# Designing a helical minibinder against glycine cleavage system H protein

How does a small helical protein hold on to a surface where greasy side chains lie among carboxylates? Nonpolar groups gain from being covered, while acids are costly to take out of water unless they find a partner. The glycine cleavage system H protein from Pezizomycotina poses this problem to an 84-residue minibinder. All structures and outcomes here are computed, and the rankings reflect predicted interface quality, with no affinity measured.

Target sequence: MSAAAIRVFTSLRRQAKKYTEEHEWIEVAGDGKTATIGITEYAANALGDVVFVELPAADTDVAAGETIGAVESVKSASDILCPVTGKIVEANTKLEESPKVINESPEEKGWFAKIELADPTELEGLMEKEVYLAKVEEADVES

Starting binder: SITDEDIEEYFKEVLQEIPRIFYREKDMEEAERRKERFIKRMEELKEEGHKEVAEQLIEVMERIMRRLRRIYRRRRREAEEEQQ

Co-folded model of the target and the binder:
């Protein structure tokens, strides 16, 4: 194995966000055991001004694809589906009084919940950012 | 005169207050009173030419209040179980 190949294999990689077709993102922490979940900038923009967030309870076991909460705006509402199977360990309670943080910083400060992963291999079925953005651009082609 | 945008801004102001009352002040009764005042105002606006926006905002407010009631009941049960 060449020195270059060794460096590629051993480089510490920030875990890139993965995406669902329902416009959730997930970002695995450096420990590889927990992850943070939120909604994408596209979803936040499509909702418009967010006025309320329903957060999951901590210590709740959830299956991939299960609804863990919701986001309400003036115009619409969206359920948040959990991208993976696991246990909710924390919810972003700042959103209870400041739901507009989802519009202001959807993919950073507007995170929704943290989950302990039951099956990390579920991440393999999720989209990388570039694939997700390409699908969002296709969906934007509308009348 | 009052516009649909004015009505939406009023709604957002109420939705800044209700979660604060519920989460910080822990006063579900006052949150419900604020919701009732909002609903009454929307019912008046339906009769003043703003039927569509008022009906929409009533629906959103009622949905949000149902979510708050679920959260309230869950938190009360959890508190009672901790006391045993």

The binder's first and third helices face the target's Val51, Phe52 and Val74, along with its acidic Asp49, Glu54, Glu72, Glu96 and Glu97. A script picks the swaps, always in the binder. Each variant is made from and compared with the current lead, initially the starting design.

## p.Leu57Glu + p.Arg75Met

Binder Leu57 grazes target Val74, and binder Arg75 forms a salt bridge with target Glu96. Predicted binding is much weaker with these swaps. Neither new residue holds a steady contact, and binder Glu8 and Lys12 lose some packing. Removing a cation while adding an acid probably suits this acidic surface poorly.

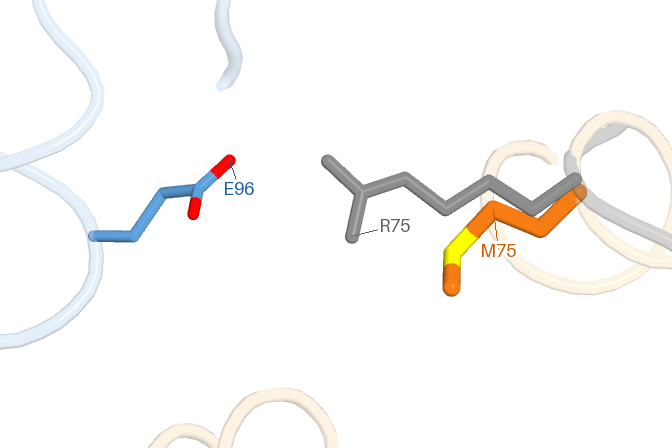
The p.Arg75Met swap beside target Glu96, with the old side chain gray, the new one orange and target residues blue. In every panel, a dashed line is a polar contact in that particular model; the text goes by what most predictions agree on, which may be fewer bonds.

## p.Arg67Gln + p.Arg70Tyr

Binder Arg67 lies against target Phe52 and pairs with target Glu54 and Glu72, while binder Arg70 also pairs with that Glu54. The variant ranks lower. It docks differently, with Gln67 hydrogen-bonding to the backbone of target Leu126 and Glu128, and Tyr70 finding no lasting partner. The lost charges may have helped fix the original orientation.

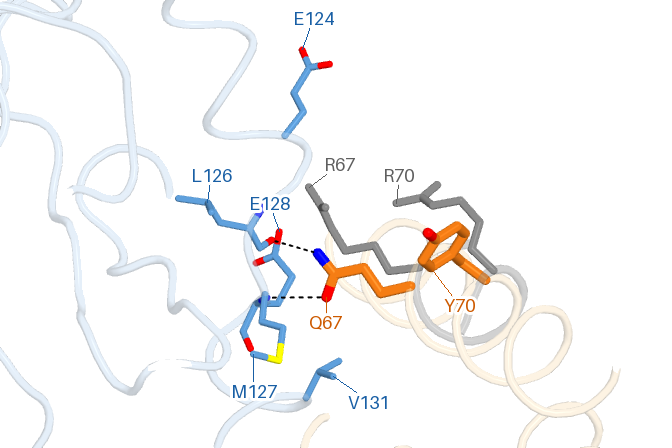
The p.Arg67Gln + p.Arg70Tyr swaps near target Leu126, Met127 and Glu128, with the old binder laid onto the new pose.

## p.Tyr23Glu + p.Arg74Gln

Binder Tyr23 rests on target Glu96, and binder Arg74 on target Ala57. This pair is expected to hurt badly. Glu23 puts a negative charge near target Glu96, Gln74 has no steady contact, and binder Arg24 loses its bridge to target Glu97. Repulsion between the acids is a plausible contributor.

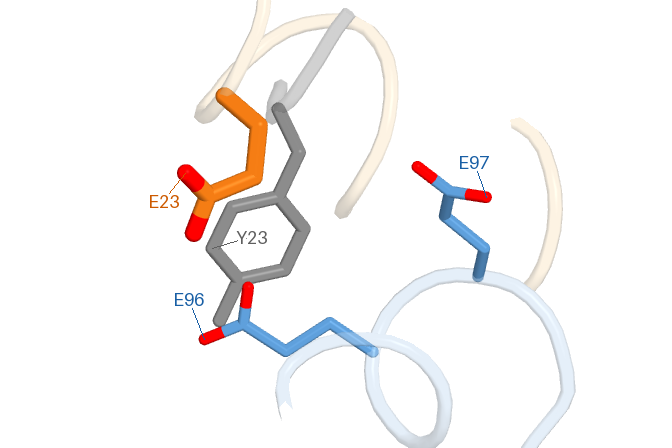
The p.Tyr23Glu swap with target Glu96 and Glu97.

## p.Tyr23Glu + p.Arg24Met

The same tyrosine is replaced together with binder Arg24, which packs and pairs with target Glu97. The result is predicted to bind more weakly. Neither replacement engages the target steadily, suggesting that this end of the first helix has lost its hold on the two glutamates.

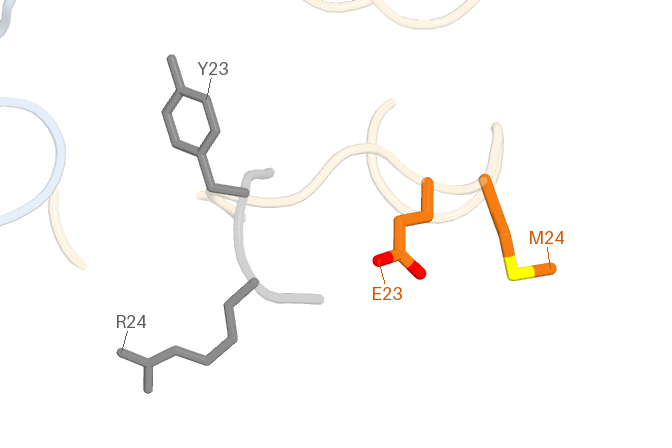
The p.Tyr23Glu + p.Arg24Met swaps, with the old binder laid onto the new pose and no target residue close enough to draw.

## p.Tyr23Leu + p.Val60Leu

Binder Tyr23 contacts target Glu96, whereas binder Val60 only brushes target Glu72, Ser73 and Val74. Predicted binding is stronger, and this variant becomes the current lead. Leu23 keeps the contact with target Glu96, and Leu60 settles against target Val51, Ser73 and Val74. Binder Lys12 and Gln16 also reach target Val51, although binder Gln56 loses a backbone hydrogen bond to target Val74. Leucine's extra reach may fill a gap that valine leaves, but either swap could supply the gain.

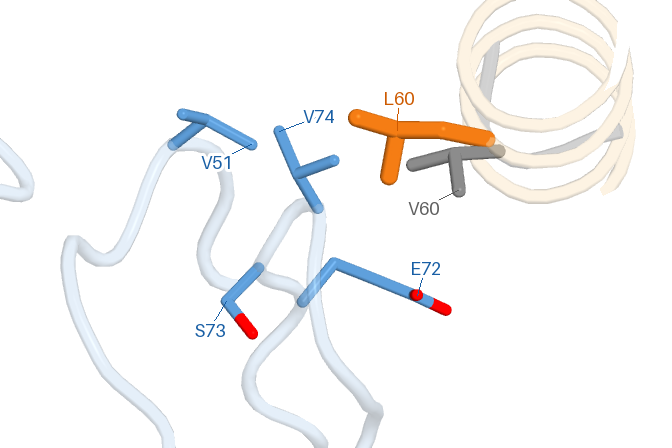
The p.Val60Leu swap among target Val51, Glu72, Ser73 and Val74.

## p.Leu23His + p.Arg67Met

In the current lead, binder Leu23 touches target Glu96, and binder Arg67 covers target Phe52 while bridging target Glu54, Glu72 and Asp79. The variant ranks far lower. No reliable docking emerges, so its contacts cannot be read. Methionine can mimic arginine's hydrocarbon stem but cannot pair with acids, a likely part of the loss.

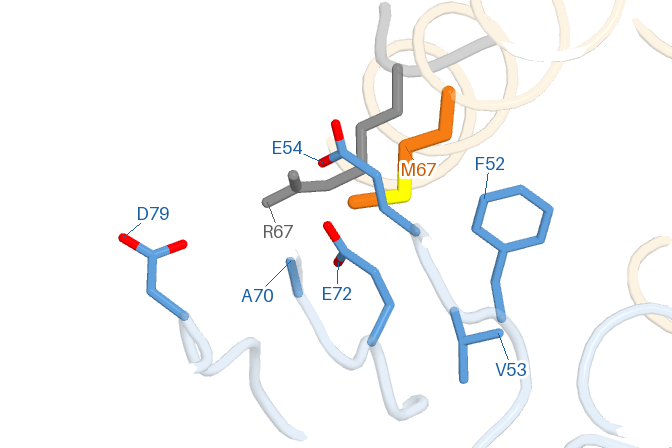
The p.Arg67Met swap near target Phe52, Glu54, Glu72 and Asp79.

## p.Ile64Asp + p.Ile71Val

Binder Ile64 sits on target Phe52 and Glu72, and binder Ile71 has only a glancing contact with target Glu54. Predicted binding is far weaker, and the binder's placement becomes uncertain. Aspartate is the likelier cause, since it would put a charge against an aromatic ring and next to another acid.

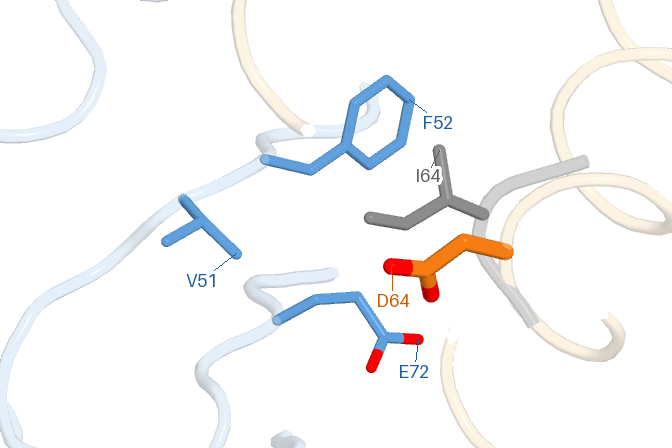
The p.Ile64Asp swap near target Val51, Phe52 and Glu72, with the variant laid onto the earlier pose.

## p.Arg24Leu + p.Arg75Val

Binder Arg24 pairs with target Glu97, while binder Arg75 now only skims target Glu96. These swaps are expected to hurt considerably. Leu24 still touches target Glu97, but Val75 has no regular partner. Nonpolar contact apparently cannot make up for the missing positive charges.

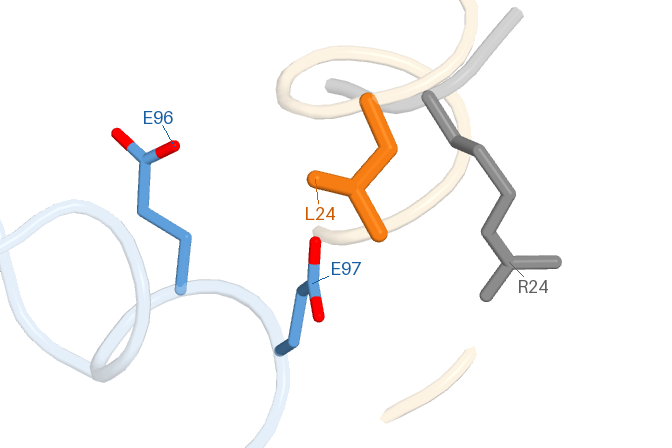
The p.Arg24Leu swap with target Glu96 and Glu97.

## p.Gln16Glu + p.Arg24Lys

Binder Gln16 lies on target Val51, and binder Arg24 bridges target Glu97. The variant is predicted to bind much more weakly. Both contacts survive, though binder Lys12 leaves target Val74 and binder Arg63 loses a hydrogen bond to the backbone of target Ser73. These changes explain little of so large a drop, but a new charge beside a valine may be costly.

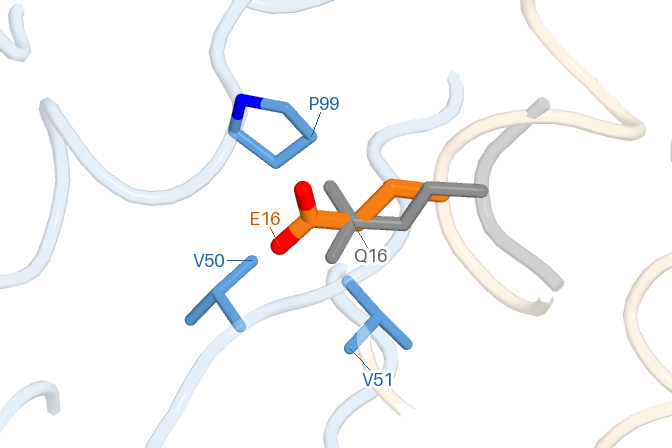
The p.Gln16Glu swap near target Val50, Val51 and Pro99.

## p.Lys12Ile + p.Arg63His

Binder Lys12 pairs with target Asp49 and lies across target Val51 and Val74. Binder Arg63 pairs with target Glu72 and hydrogen-bonds to the backbone of target Ser73. Replacing both ranks far lower and yields no trustworthy pose. Isoleucine and the mostly neutral histidine probably lack the reach and charge for these roles.

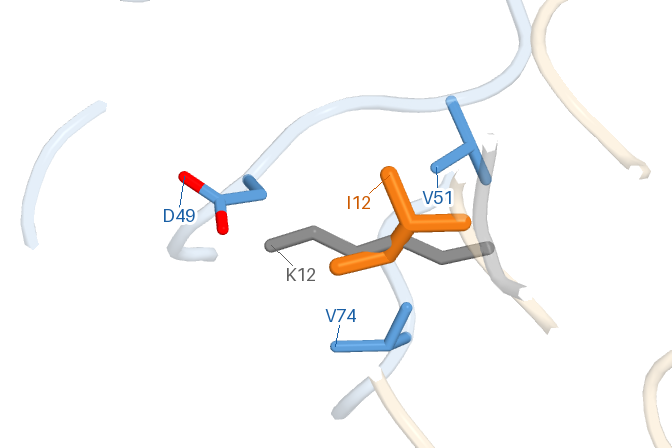
The p.Lys12Ile swap with target Asp49, Val51 and Val74.

## p.Lys12Asn + p.Leu15Ile

Binder Lys12, the partner of target Asp49, shares target Val51 with binder Leu15. Here predicted binding is much weaker. Asn12 and Ile15 hardly reach that valine, the bridge to target Asp49 disappears, and binder Gln16 loses its packing. A shorter side chain and one branched nearer the backbone seem to leave the patch poorly covered.

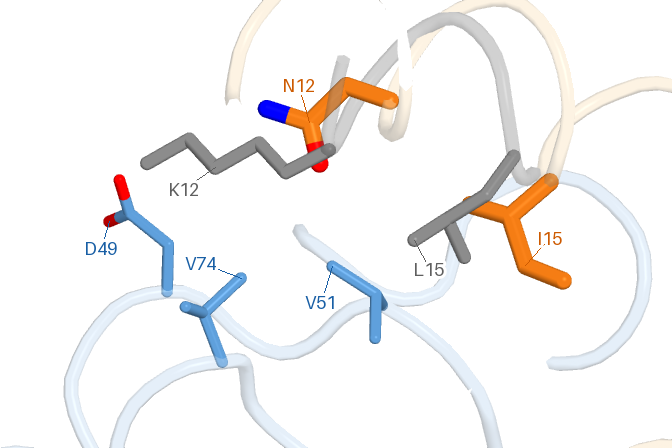
The p.Lys12Asn + p.Leu15Ile swaps beside target Asp49, Val51 and Val74.

## p.Gln16Glu + p.Leu23Tyr

Binder Gln16 touches target Val51, and binder Leu23 touches target Glu96. The combination is expected to hurt severely, and no dependable pose is found. The starting design docks with Tyr23, so suspicion falls on Glu16, now in two poor variants, although tyrosine may also fit the current lead less well.

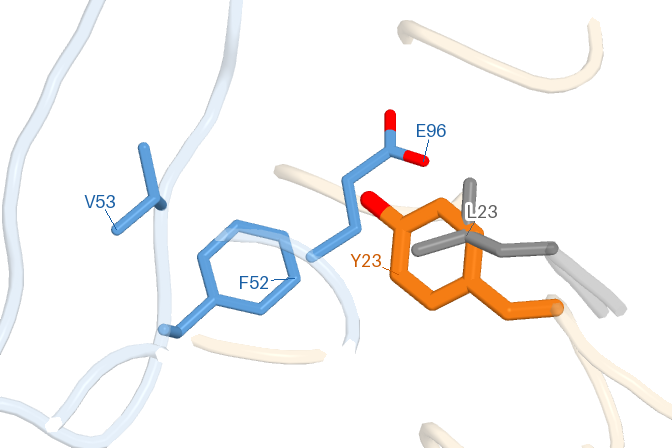
The p.Leu23Tyr swap near target Phe52, Val53 and Glu96.

## p.Glu8His + p.Gln16Lys

Binder Glu8 leans on target Val74, and binder Gln16 on target Val51. This variant ranks much lower. Both replacements keep those contacts, which leaves the drop unexplained. Position 16 may dislike either charge, but it never changes alone. Extra positive charge is evidently no guarantee of a better prediction.

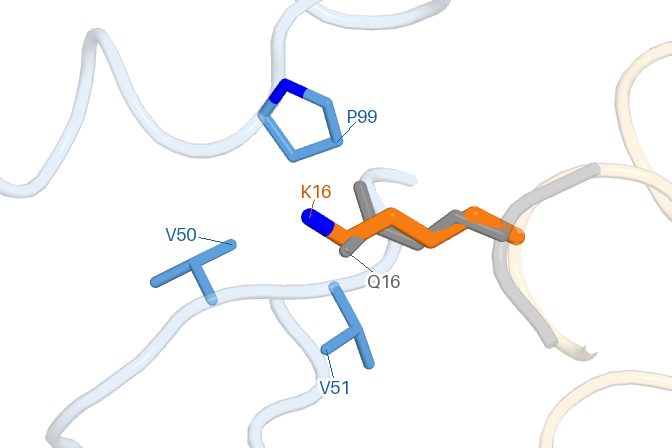
The p.Gln16Lys swap near target Val50, Val51 and Pro99.

## p.Pro19Ile + p.Arg70Lys

Binder Pro19 meets target Phe52, and binder Arg70 bridges target Glu54. The variant is predicted to bind more tightly and takes over as the current lead. Ile19 and Lys70 preserve both interactions. Binder Phe11, Leu23 and Leu60 gain packing on target Val74, Glu97 and Glu72, respectively, while binder Lys12 loses some. Isoleucine offers the ring a larger nonpolar surface and restores a helical backbone NH that proline lacks, which may explain the gain, though lysine could contribute.

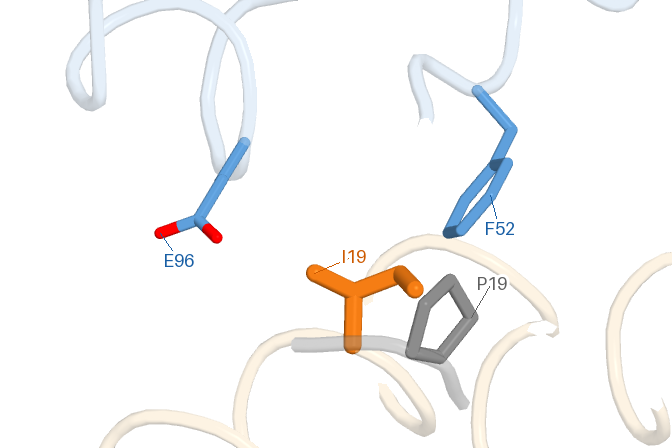
The p.Pro19Ile swap with target Phe52 and Glu96.

## p.Arg24Val + p.Glu36Arg

Binder Arg24 pairs with target Glu97, whereas binder Glu36, on the second helix, has no steady target contact. Predicted binding is weaker. Neither new residue engages the target, and binder Leu23 slips off target Glu97. A cation added away from the interface does not appear to replace a paired one.

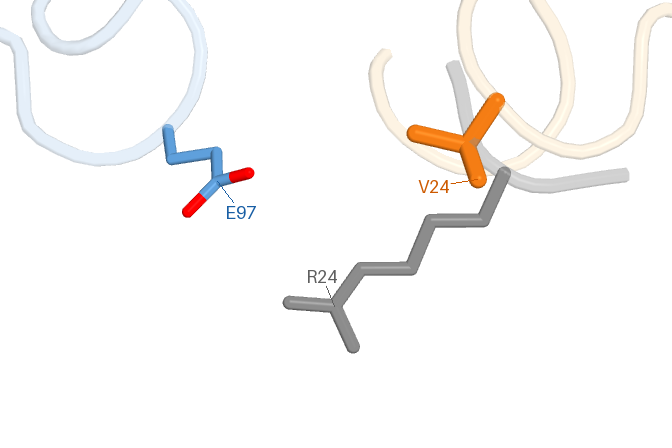
The p.Arg24Val swap beside target Glu97.

## p.Ile21Thr + p.Glu81Ala

Neither Ile21 nor Glu81 of the binder makes lasting contact with the target. The ranking is essentially unchanged, and the current lead stays. Thr21 and Ala81 also remain out of contact, which probably explains the tolerance.

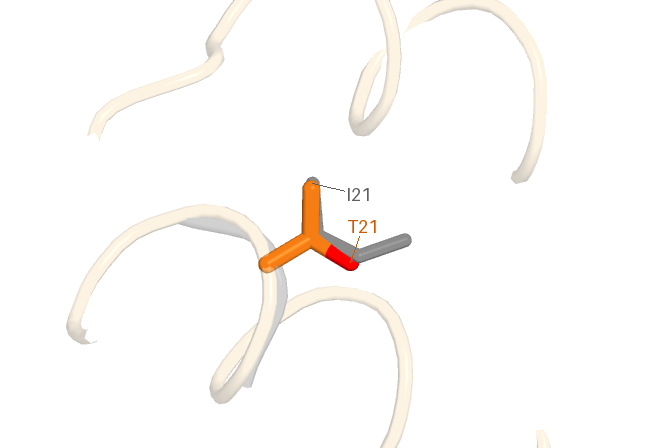
The p.Ile21Thr swap, with no target residue close enough to draw.

## p.Ile19Arg + p.Leu60Trp

Binder Ile19 covers target Phe52, and binder Leu60 fits against target Glu72 and Val74. The variant is predicted to bind far more weakly, with no convincing pose. Tryptophan may overfill a space that suits leucine, and arginine brings charge to a nonpolar contact.

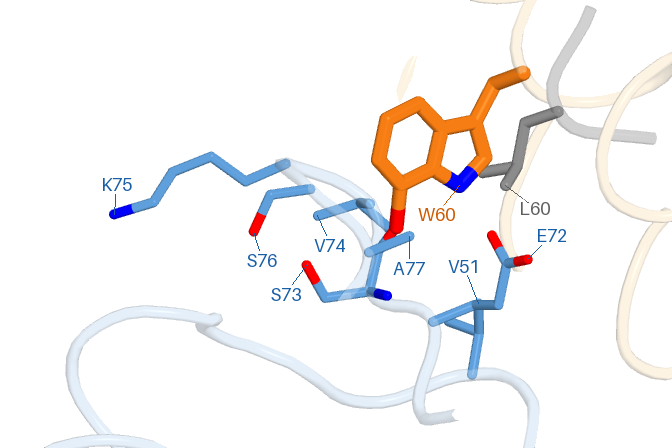
The p.Leu60Trp swap near target Val51, Glu72, Ser73 and Val74.

## p.Leu57Val + p.Arg67Asn

Binder Leu57 only grazes target Val74, while binder Arg67 lies on target Phe52 and bridges target Glu54 and Glu72. This pair ranks far lower, and its docking is unresolved. Asparagine is short and neutral, so it probably fails at both of arginine's jobs, though valine might also unsettle the helix.

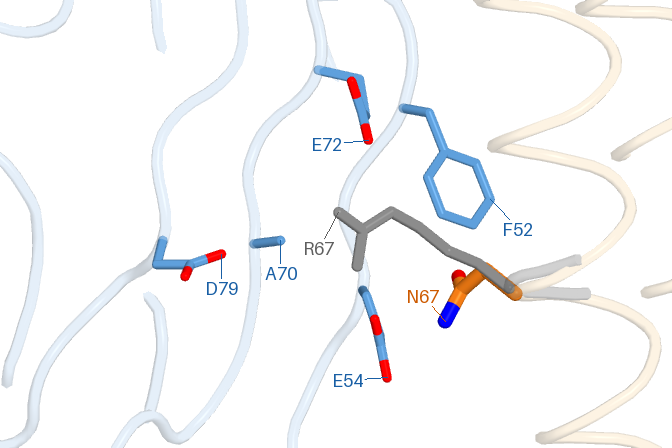
The p.Arg67Asn swap near target Phe52, Glu54 and Glu72, with the variant laid onto the earlier pose.

## The resulting design and what the target favors

The best design carries p.Pro19Ile + p.Tyr23Leu + p.Val60Leu + p.Arg70Lys. It ranks far higher than the start, and its interface is predicted with confidence.

Final binder: SITDEDIEEYFKEVLQEIIRIFLREKDMEEAERRKERFIKRMEELKEEGHKEVAEQLIELMERIMRRLRKIYRRRRREAEEEQQ

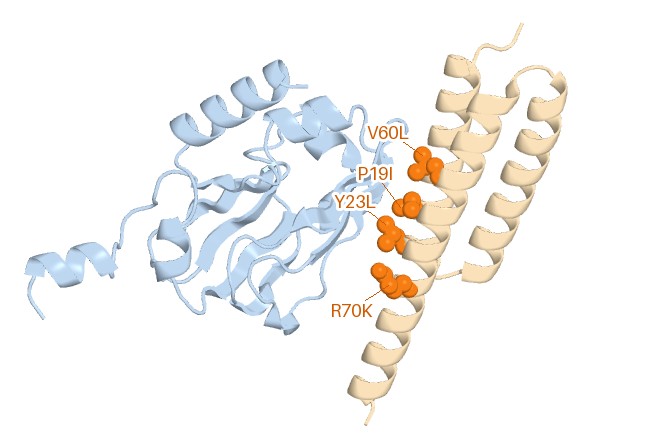
The whole final complex, with the target pale blue, the binder pale orange and the side chains that differ from the start as orange spheres.

The predictions favor close nonpolar cover of the target's hydrophobic patch. Binder Phe11 and Leu15 meet target Val51, binder Ile19, Ile64 and Leu68 meet target Phe52, and binder Leu60 meets target Val74. Leucine also suits binder position 23, against target Glu96 and Glu97.

Around that patch, they favor long cations placed at specific acids. Binder Lys12 pairs with target Asp49, binder Arg63 and Arg67 with target Glu72, and binder Arg67 and Lys70 with target Glu54. Binder Arg75 and Arg24 reach target Glu96 and Glu97, respectively. Every variant that replaces the binder's Arg24 or Arg67 ranks lower.

The predictions argue against neutralizing these cations, placing acids at binder positions 23 or 64, charging position 16, or enlarging position 60 to tryptophan. Because the swaps come in pairs, each single-position preference remains an inference.